Target, a helix-turn-helix domain-containing protein from Sphingomonadales: MAQTATNQGLKEMQRKTLKVKEVAQALGISRTTIYKLISQGELQRIKLGASTLIAAESVDALLQRHAV

Starting binder, a nanobody: EVQLVESGGGLVQPGGSLRLSCAASGRTFSLRVMAWFRQAPGQEREFVAGILLGIGRLLYADSVRGRFTNSRDNSKNTLYLQMNSLRAEDTAVYYCAALARFSSLGILSSRGYDYWGQGTLVTVSS

Structure prediction before any mutation:
Amino acid sequence: MAQTATNQGLKEMQRKTLKVKEVAQALGISRTTIYKLISQGELQRIKLGASTLIAAESVDALLQRHAV
Amino acid sequence: EVQLVESGGGLVQPGGSLRLSCAASGRTFSLRVMAWFRQAPGQEREFVAGILLGIGRLLYADSVRGRFTNSRDNSKNTLYLQMNSLRAEDTAVYYCAALARFSSLGILSSRGYDYWGQGTLVTVSS
Repeated sequence: MAQTATNQGLKEMQRKTLKVKEVAQALGISRTTIYKLISQGELQRIKLGASTLIAAESVDALLQRHAV
Repeated sequence: EVQLVESGGGLVQPGGSLRLSCAASGRTFSLRVMAWFRQAPGQEREFVAGILLGIGRLLYADSVRGRFTNSRDNSKNTLYLQMNSLRAEDTAVYYCAALARFSSLGILSSRGYDYWGQGTLVTVSS
């Protein structure tokens, strides 16, 4: 028995796309700011029909960036 | 106020495994990221692995990807680092760190973190 994320966590495959709301909540910013970051190229959107999703790897890149 | 306490360090042979724990207490609801850093003698602290707490997104330094696994016990506010296939160059003091607010420093810089544990020593030696 592995960690408390259970044995399911031992084989976890990270999601490739995230919802705008969950990214906003995780980063502690508004949905408006999310769309601003998308427009600036700081986050990458993926459009799936009428839905807007965020490429998870663009969130990783945003978190790792150094700024001046 | 957040307190972080690491445990699980020790002496291990090359190729061996260890699991580190970081118990977080206090006002942990405000935390956005928890991460492991390590510091070898004469070196700066370097990012090892992290988790974006709101969505459970895991990030790893290239040097440990595929060998180390972060995980979290939601019920106990405990972050684990499973370290497999250990090498001599993994020898370091491992620190748990947490941040409540993102900054322009990003999550790879130790200077971006608000809270730190005392560290736990991992020695990989034959």

Residues are numbered sequentially along each chain, not by an antibody scheme. The site combines a nonpolar helical surface (target Ala26, Leu27 and Leu63) with polar neighbors, including Gln14, Asp60 and Gln64. The binder reaches it mainly through its CDR2 and CDR3 loops, with CDR1 at the edge.

All structures and binding outcomes here are computed, not measured. Each mutant is made from, and compared with, the best design so far, called the incumbent.

## Mutant 1: L58Y

Binder Leu58, in CDR2, lies against target Gln14 and hydrogen-bonds to it through its own backbone. Carrying L58Y, the binder is predicted to be greatly impaired relative to the starting design.

Tyrosine keeps both interactions, while binder Leu52 trades target Ala26 for Leu63. These contacts do not explain so large a loss.

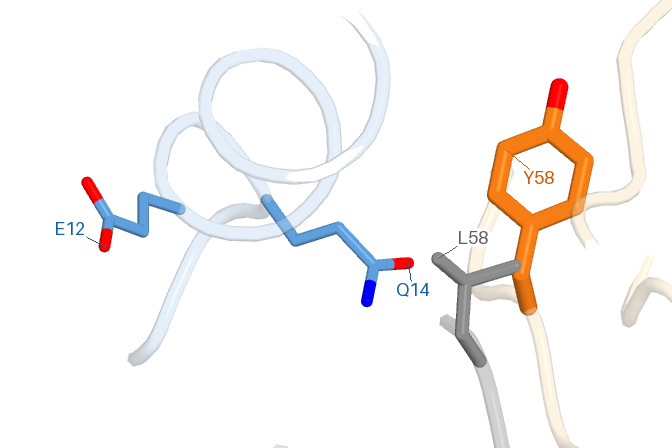
L58Y near target Glu12 and Gln14, with the old side chain gray, the new one orange and target residues blue. The close-ups each come from a single predicted structure, whose polar contacts are dashed; the description keeps to bonds found in a majority of the models.

## Mutant 2: S104G+G106R

In CDR3, Ser104 grazes target Arg65, His66 and Ala67, and Gly106 grazes Leu63. For S104G+G106R, predicted affinity rises, and the mutant becomes the incumbent.

Gly104 only brushes target Leu27, and Arg106 His66. The pose shifts, with binder Phe102 leaving target Leu63 for Ala26 and Gly28. Relocating a flexible glycine may let the loop settle better, though neither replacement is tested alone.

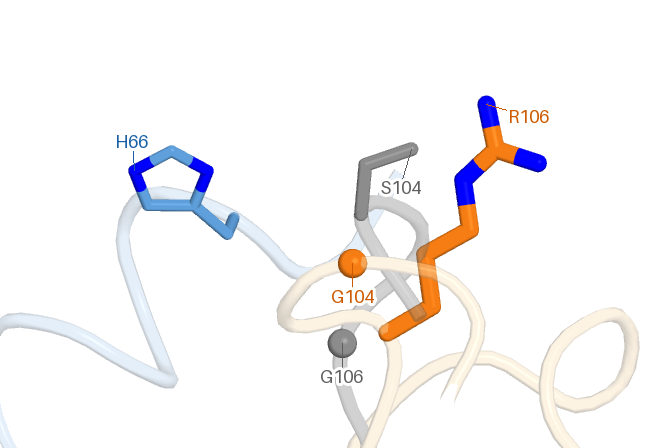
S104G+G106R near target His66, with the old binder laid onto the new pose.

## Mutant 3: R57Y+F102N+R106G

Arg57, in CDR2, forms a salt bridge with target Asp60, hydrogen-bonds to the Arg15 backbone and rests on Gln14 and Ala56. Phe102 covers target Ala26, Leu27 and Gly28, while Arg106 skims His66. The predicted outlook for R57Y+F102N+R106G is strongly negative.

Tyr57 keeps the packing but neither polar bond, Asn102 reaches only target Gly28, and Gly106 has no lasting contact. Losing charge pairing and nonpolar cover together is a plausible cause.

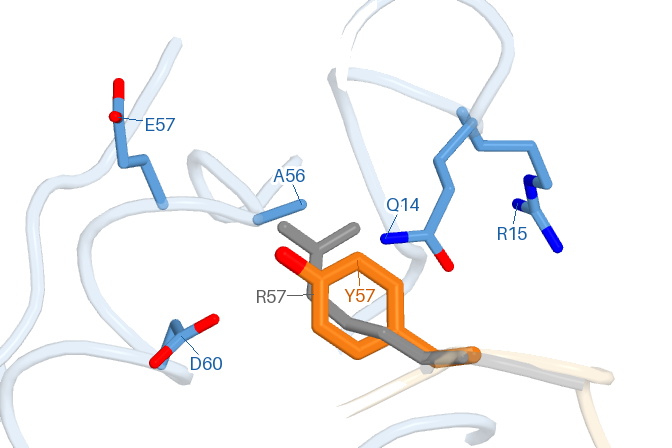
R57Y among target Gln14, Arg15, Ala56 and Asp60.

## Mutant 4: L105I+L108W+R111L

Within CDR3, Leu105 nestles among target Leu27, Ile29, Leu62, Leu63 and His66. Leu108 meets target Leu63, Gln64 and Ala67, and Arg111 grazes Val68. L105I+L108W+R111L probably binds far more loosely than the incumbent.

In a shifted pose, Ile105 retains only target Leu63, Trp108 loses Ala67, and Leu111 makes no stable contact. Isoleucine branches closer to the backbone than leucine and may fit this hollow poorly, although the other replacements could contribute.

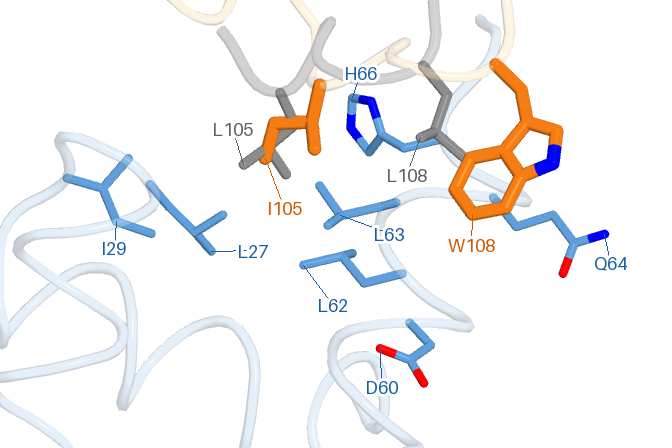
L105I+L108W beside target Leu27, Ile29, Leu62, Leu63 and Gln64.

## Mutant 5: L58K+F102H+L108K

Three nonpolar binder residues turn polar: Leu58 at target Gln14, Phe102 over Ala26 to Gly28, and Leu108 against Leu63, Gln64 and Ala67. With L58K+F102H+L108K, the binder is predicted to be severely weakened.

The pose moves, Lys58 and His102 disengage, and Lys108 offers just a hydrogen bond to the target Gln64 backbone. Polar groups are costly to strip of water, and the new bonding probably cannot repay the lost packing.

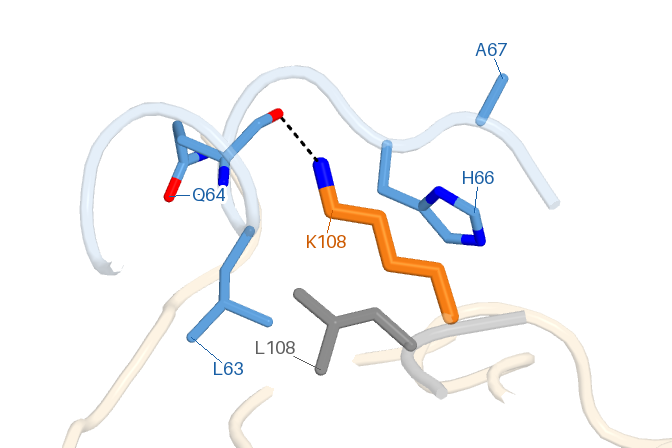
L108K near target Leu63, Gln64, His66 and Ala67.

## Mutant 6: I55P+R57Y+F102N

Ile55, in CDR2, sits on target Leu18, Glu22 and Ala26. Arg57 pairs with target Asp60, and Phe102 covers Ala26 to Gly28. For I55P+R57Y+F102N, predicted affinity stays about level, and the incumbent stands.

Pro55 keeps target Leu18 and Glu22, Tyr57 loses the polar bonds, and Asn102 disengages. New hydrogen bonds, from binder Arg32 and Gly104 to the backbone of target Ala26 and Leu27 respectively, may compensate. R57Y and F102N also occur in mutant 3, so their effect evidently depends on context.

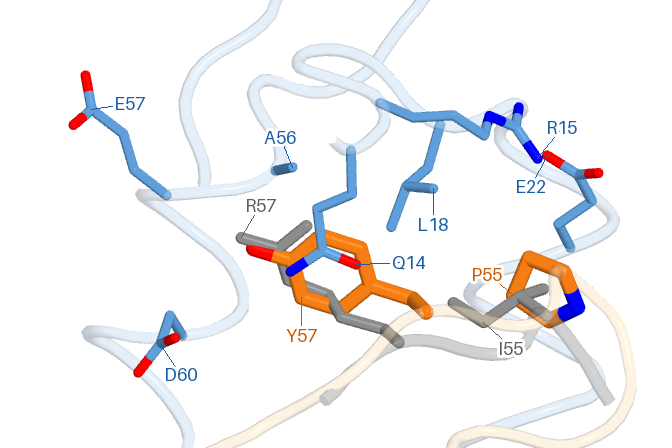
I55P and R57Y near target Gln14, Leu18, Glu22 and Asp60.

## Mutant 7: F102I+L105R+L108E

These CDR3 replacements remove Phe102 from target Ala26 to Gly28, Leu105 from the hollow around Leu27 and Leu62, and Leu108 from Leu63, Gln64 and Ala67. The modelled outlook for F102I+L105R+L108E is negative.

After a shift in pose, Ile102 meets target Leu27, Leu63 and Ala67, and Glu108 hydrogen-bonds to Gln64. Arg105 makes only a backbone-to-backbone bond with target Ala67, suggesting that a charged side chain cannot take over leucine's hydrophobic role.

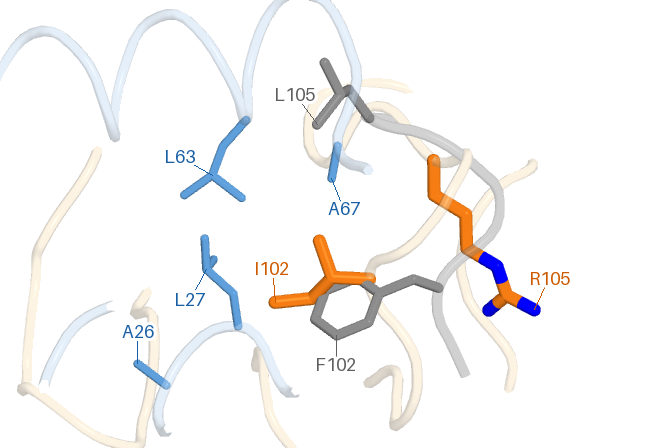
F102I and L105R near target Ala26, Leu27, Leu63 and Ala67, with the old binder laid onto the new pose.

## Mutant 8: L58P+F102N+G104P

Binder Leu58 bonds through its backbone to target Gln14, Phe102 covers Ala26 to Gly28, and Gly104 brushes Leu27. L58P+F102N+G104P is expected to bind far more loosely than the incumbent.

No reliable pose emerges. Proline restricts the backbone and lacks an amide hydrogen, so placing one in each loop may disrupt both.

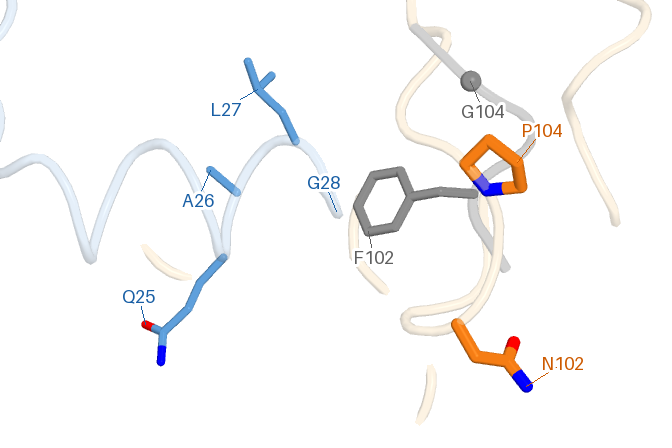
F102N and G104P near target Gln25 to Gly28, with the mutant laid onto the earlier pose.

## Mutant 9: R57Y+L58V+R101M

Binder Arg57 binds target Asp60 and the Arg15 backbone, Leu58 leans on Gln14, and Arg101 in CDR3 has no regular partner. Carrying R57Y+L58V+R101M, the binder is predicted to lose much of its affinity.

Tyr57 hydrogen-bonds to the target Ala56 backbone in place of arginine's polar bonds. Val58 keeps the backbone bond to Gln14 without the packing, and Met101 stays unengaged. Weakening two adjacent CDR2 contacts may account for the result.

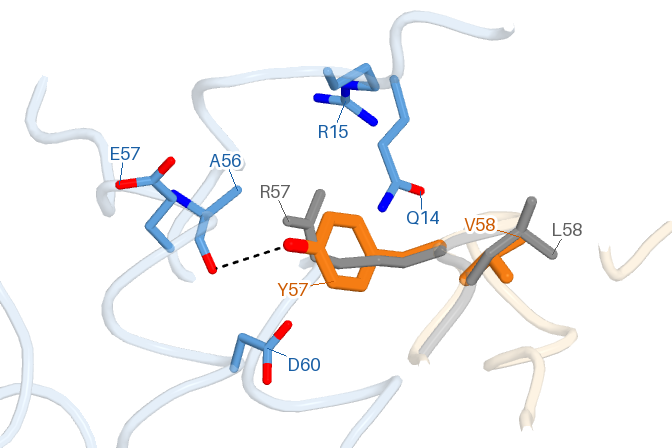
R57Y and L58V near target Gln14, Arg15, Ala56 and Asp60.

## Mutant 10: L99P

Leu99, at the base of CDR3, has no sustained contact with the target. For L99P, predicted affinity falls steeply.

Proline makes no contact either, yet the pose shifts: binder Ile55 loses target Leu18, and Phe102 exchanges Ala26 for Val68. The effect is presumably indirect, through the backbone that supports the loop.

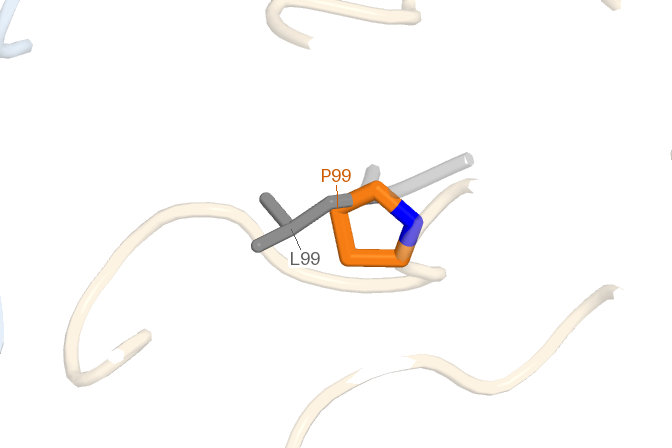
L99P, with the old binder laid onto the new pose and no target residue close enough to draw.

## Mutant 11: G54K

Gly54, in CDR2, makes no consistent contact with the target. The predicted outlook for G54K is positive, and this mutant takes over as incumbent.

Lys54 lies along target Gln25 and Ala26. As the pose adjusts, binder Leu52 gains target Leu63 and Arg57 adds packing against Asp60, while Phe102 leaves Ala26 and Gly28. No lysine salt bridge appears, so the benefit probably comes from its long hydrocarbon stem covering unused surface.

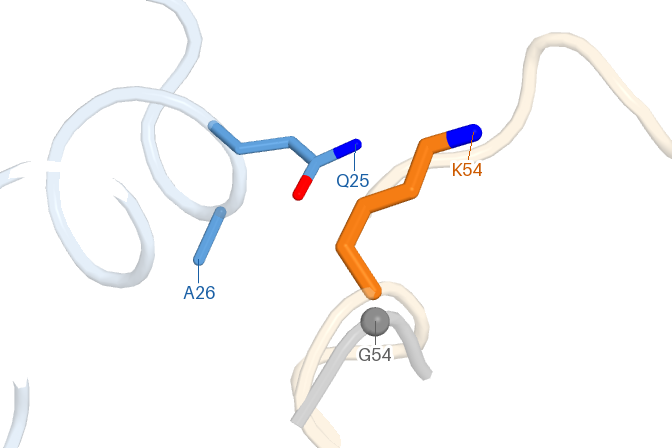
G54K beside target Gln25 and Ala26.

## Mutant 12: L52F+L59F+L105Y

Three binder leucines become aromatic: Leu52 at target Leu63, Leu59 at Asp60, and Leu105 at Leu27. L52F+L59F+L105Y probably binds much more weakly than the incumbent.

The modelling finds no convincing pose. Three rigid rings may be too bulky for spaces that accommodate leucine, but none can be blamed individually.

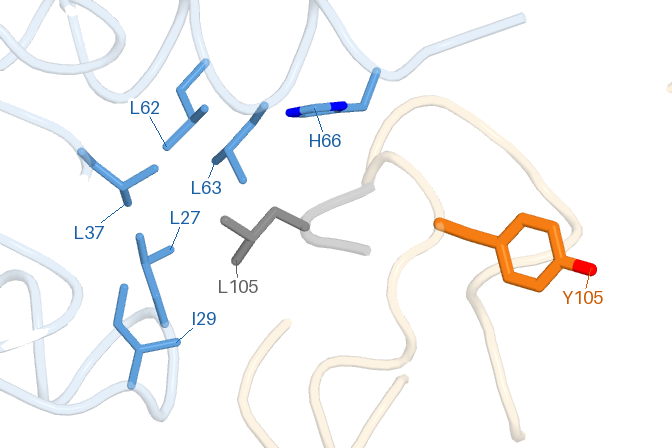
L105Y near target Leu27, Ile29, Leu62 and Leu63, with the mutant laid onto the earlier pose.

## Mutant 13: I55R+L58F+F102D

Binder Ile55 rests on target Leu18, Glu22 and Ala26, Leu58 on Gln14, and Phe102 now on Leu27 and Leu63. With I55R+L58F+F102D, predicted binding is greatly impaired.

The pose is too uncertain to assign contacts. Two charges replace residues that cover nonpolar surface, which is probably costly, and position 58 again receives a ring, as in mutant 1.

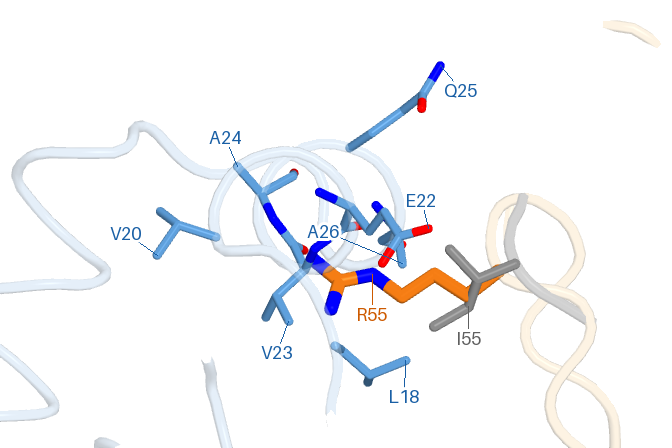
I55R near target Leu18, Glu22 and Ala26, with the mutant laid onto the earlier pose.

## Mutant 14: R57Y+I107V

Binder Arg57 retains its bonds to target Asp60 and Arg15, and Ile107 in CDR3 touches Leu63. For R57Y+I107V, computed affinity drops below the incumbent's.

In a shifted pose, Val107 still touches target Leu63. Tyr57 meets Leu18, Ala56 and Asp60 and hydrogen-bonds to the last. A neutral hydroxyl is probably an incomplete substitute for the salt bridge and backbone bond here.

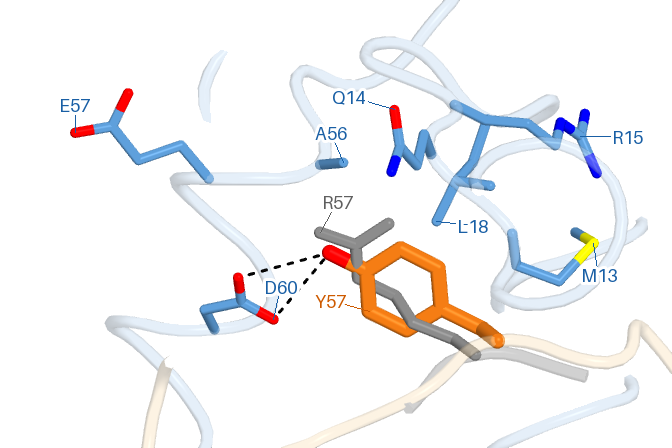
R57Y among target Gln14, Arg15, Leu18, Ala56 and Asp60.

## Mutant 15: F102I

Binder Phe102 spans target Leu27 and Leu63. The predicted outlook for F102I is unfavorable.

Ile102 reaches only Leu27. Binder Leu59 and Leu108 pick up target Leu63, but Leu52 loses it and packing around Asp60 thins. Since the replacement stands alone, it suggests that the ring's size and shape matter as well as its hydrophobicity.

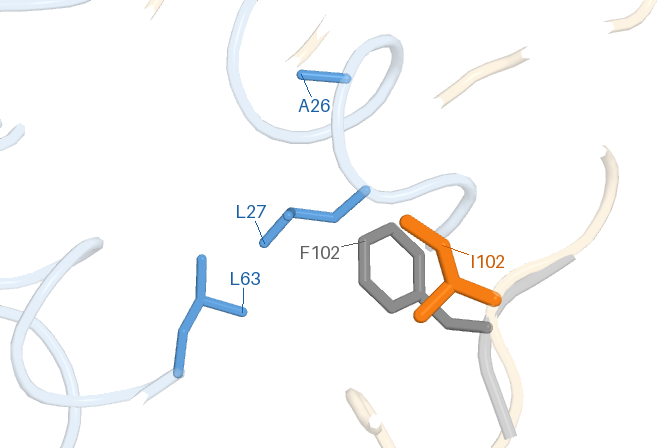
F102I beside target Ala26, Leu27 and Leu63.

## Mutant 16: L52K+R57N

Binder Leu52 contacts target Leu63, while Arg57 links Asp60 with the Arg15 backbone. L52K+R57N is expected to bind far less tightly than the incumbent.

No dependable pose results. Lysine would bring a charge to a nonpolar patch, and asparagine is neutral and probably too short to make arginine's links.

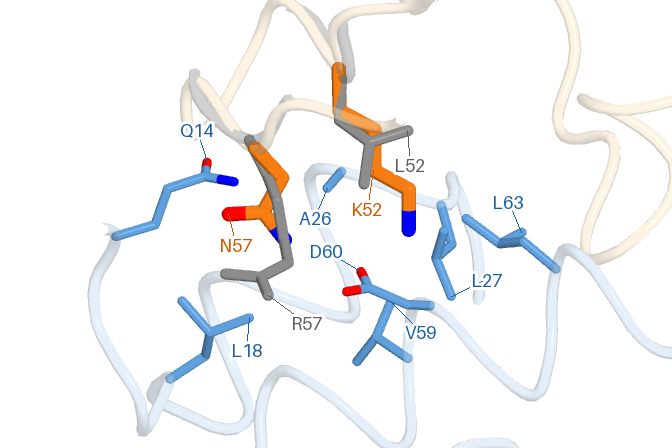
L52K+R57N near target Gln14, Leu27, Asp60 and Leu63, with the mutant laid onto the earlier pose.

## Mutant 17: I55V+R57V+L58F

In CDR2, Ile55 covers target Leu18, Glu22 and Ala26, Arg57 pairs with Asp60, and Leu58 holds Gln14. Carrying I55V+R57V+L58F, the binder is predicted to be sharply weakened.

Its placement on the target is unresolved. The valines shorten two contacting side chains and remove a charge, which, with a ring at 58, may undermine the whole loop's grip.

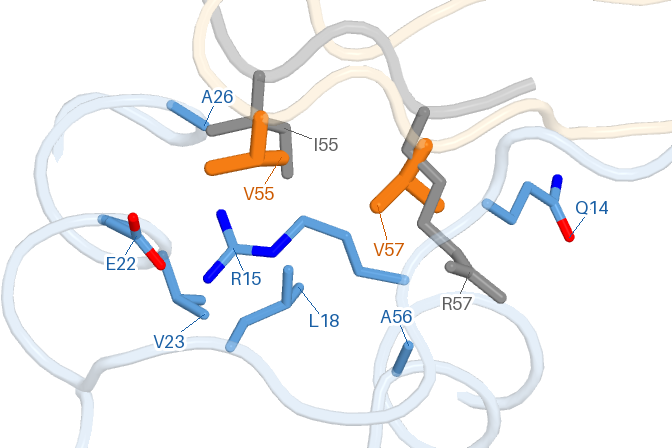
I55V and R57V near target Arg15, Leu18, Glu22, Ala26 and Ala56.

## Mutant 18: K54G+R57Y+I107V

Binder Lys54 lies on target Gln25 and Ala26, Arg57 pairs with Asp60, and Ile107 touches Leu63. For K54G+R57Y+I107V, predicted affinity falls.

The pose shifts, Gly54 disengages, Tyr57 hydrogen-bonds to target Asp60, and Val107 keeps Leu63. Mutant 14 retains the lysine and also declines, so losing it is unlikely to be the whole cause.

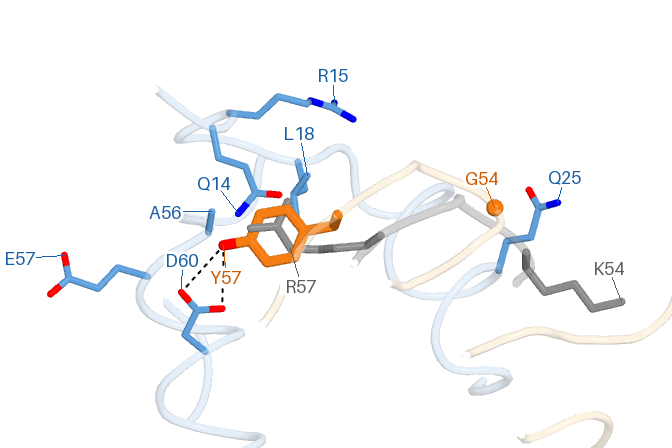
K54G and R57Y near target Gln14, Leu18, Gln25 and Asp60.

## Mutant 19: R32L+A100S+I107V

Arg32, in CDR1, hydrogen-bonds to the target Gln25 backbone and rests on Gly28. In CDR3, Ala100 has no persistent contact and Ile107 touches target Leu63. The modelled outlook for R32L+A100S+I107V is positive, making it the incumbent.

Leu32 only skims target Gln25 to Gly28, and Ser100 remains unengaged. Val107 keeps its packing and adds a backbone-to-backbone hydrogen bond with target Leu63. That bond may help, but it is absent from the valine-bearing mutants 14 and 18, so the credit belongs to the combination.

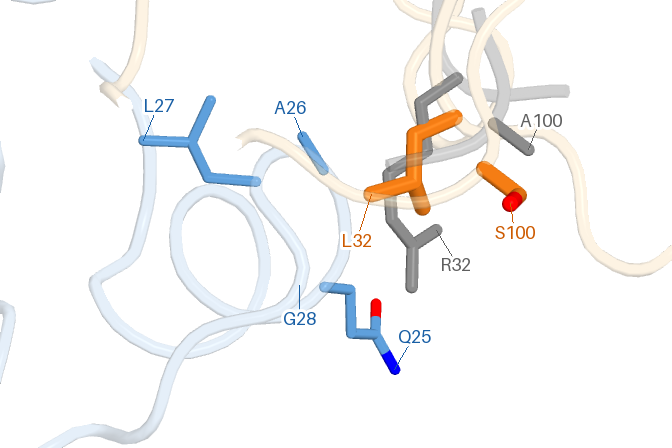
R32L and A100S, shown with target Gln25, Ala26, Leu27 and Gly28.

## The resulting design

The best design overall is mutant 19: EVQLVESGGGLVQPGGSLRLSCAASGRTFSLLVMAWFRQAPGQEREFVAGILLKIGRLLYADSVRGRFTNSRDNSKNTLYLQMNSLRAEDTAVYYCAALSRFSGLRVLSSRGYDYWGQGTLVTVSS

It carries R32L+G54K+A100S+S104G+G106R+I107V and is predicted to bind far better than the starting nanobody, with a confidently modelled interface.

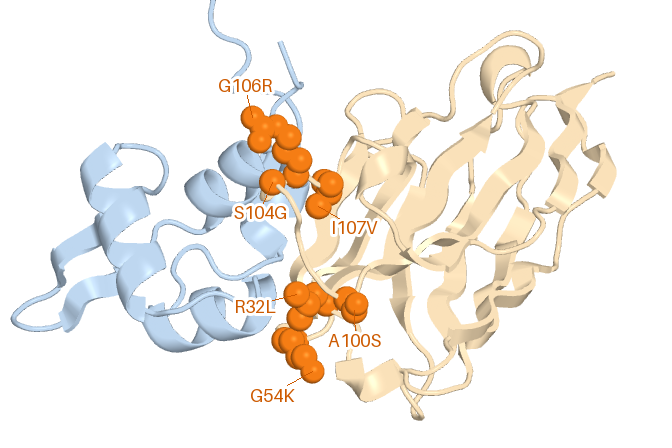
The final complex, with the target pale blue, the binder pale orange and side chains that differ from the start as orange spheres.

## What the target asks of a binder

The predictions favor nonpolar cover over target Ala26, Leu27, Leu62 and Leu63, supplied by binder Leu52, Phe102, Leu105 and Val107, with Leu108 alongside at target Gln64 and His66. Phenylalanine is preferred to isoleucine at 102, while leucine at 52 and 105 is supported only by combined replacements.

In CDR2, they favor lysine at 54 along target Gln25 and Ala26, a compact nonpolar residue at 55 against Leu18, and leucine at 58 beside Gln14. Arginine at 57 links target Asp60 and the Arg15 backbone. No mutant lacking it improves, although one holds level. Gly104 and Arg106 are favored as a pair, even though the latter ends up against the like-charged target Arg65.

The predictions argue against proline at 99, tyrosine at 58, charges on the nonpolar patch and several bulky rings introduced together.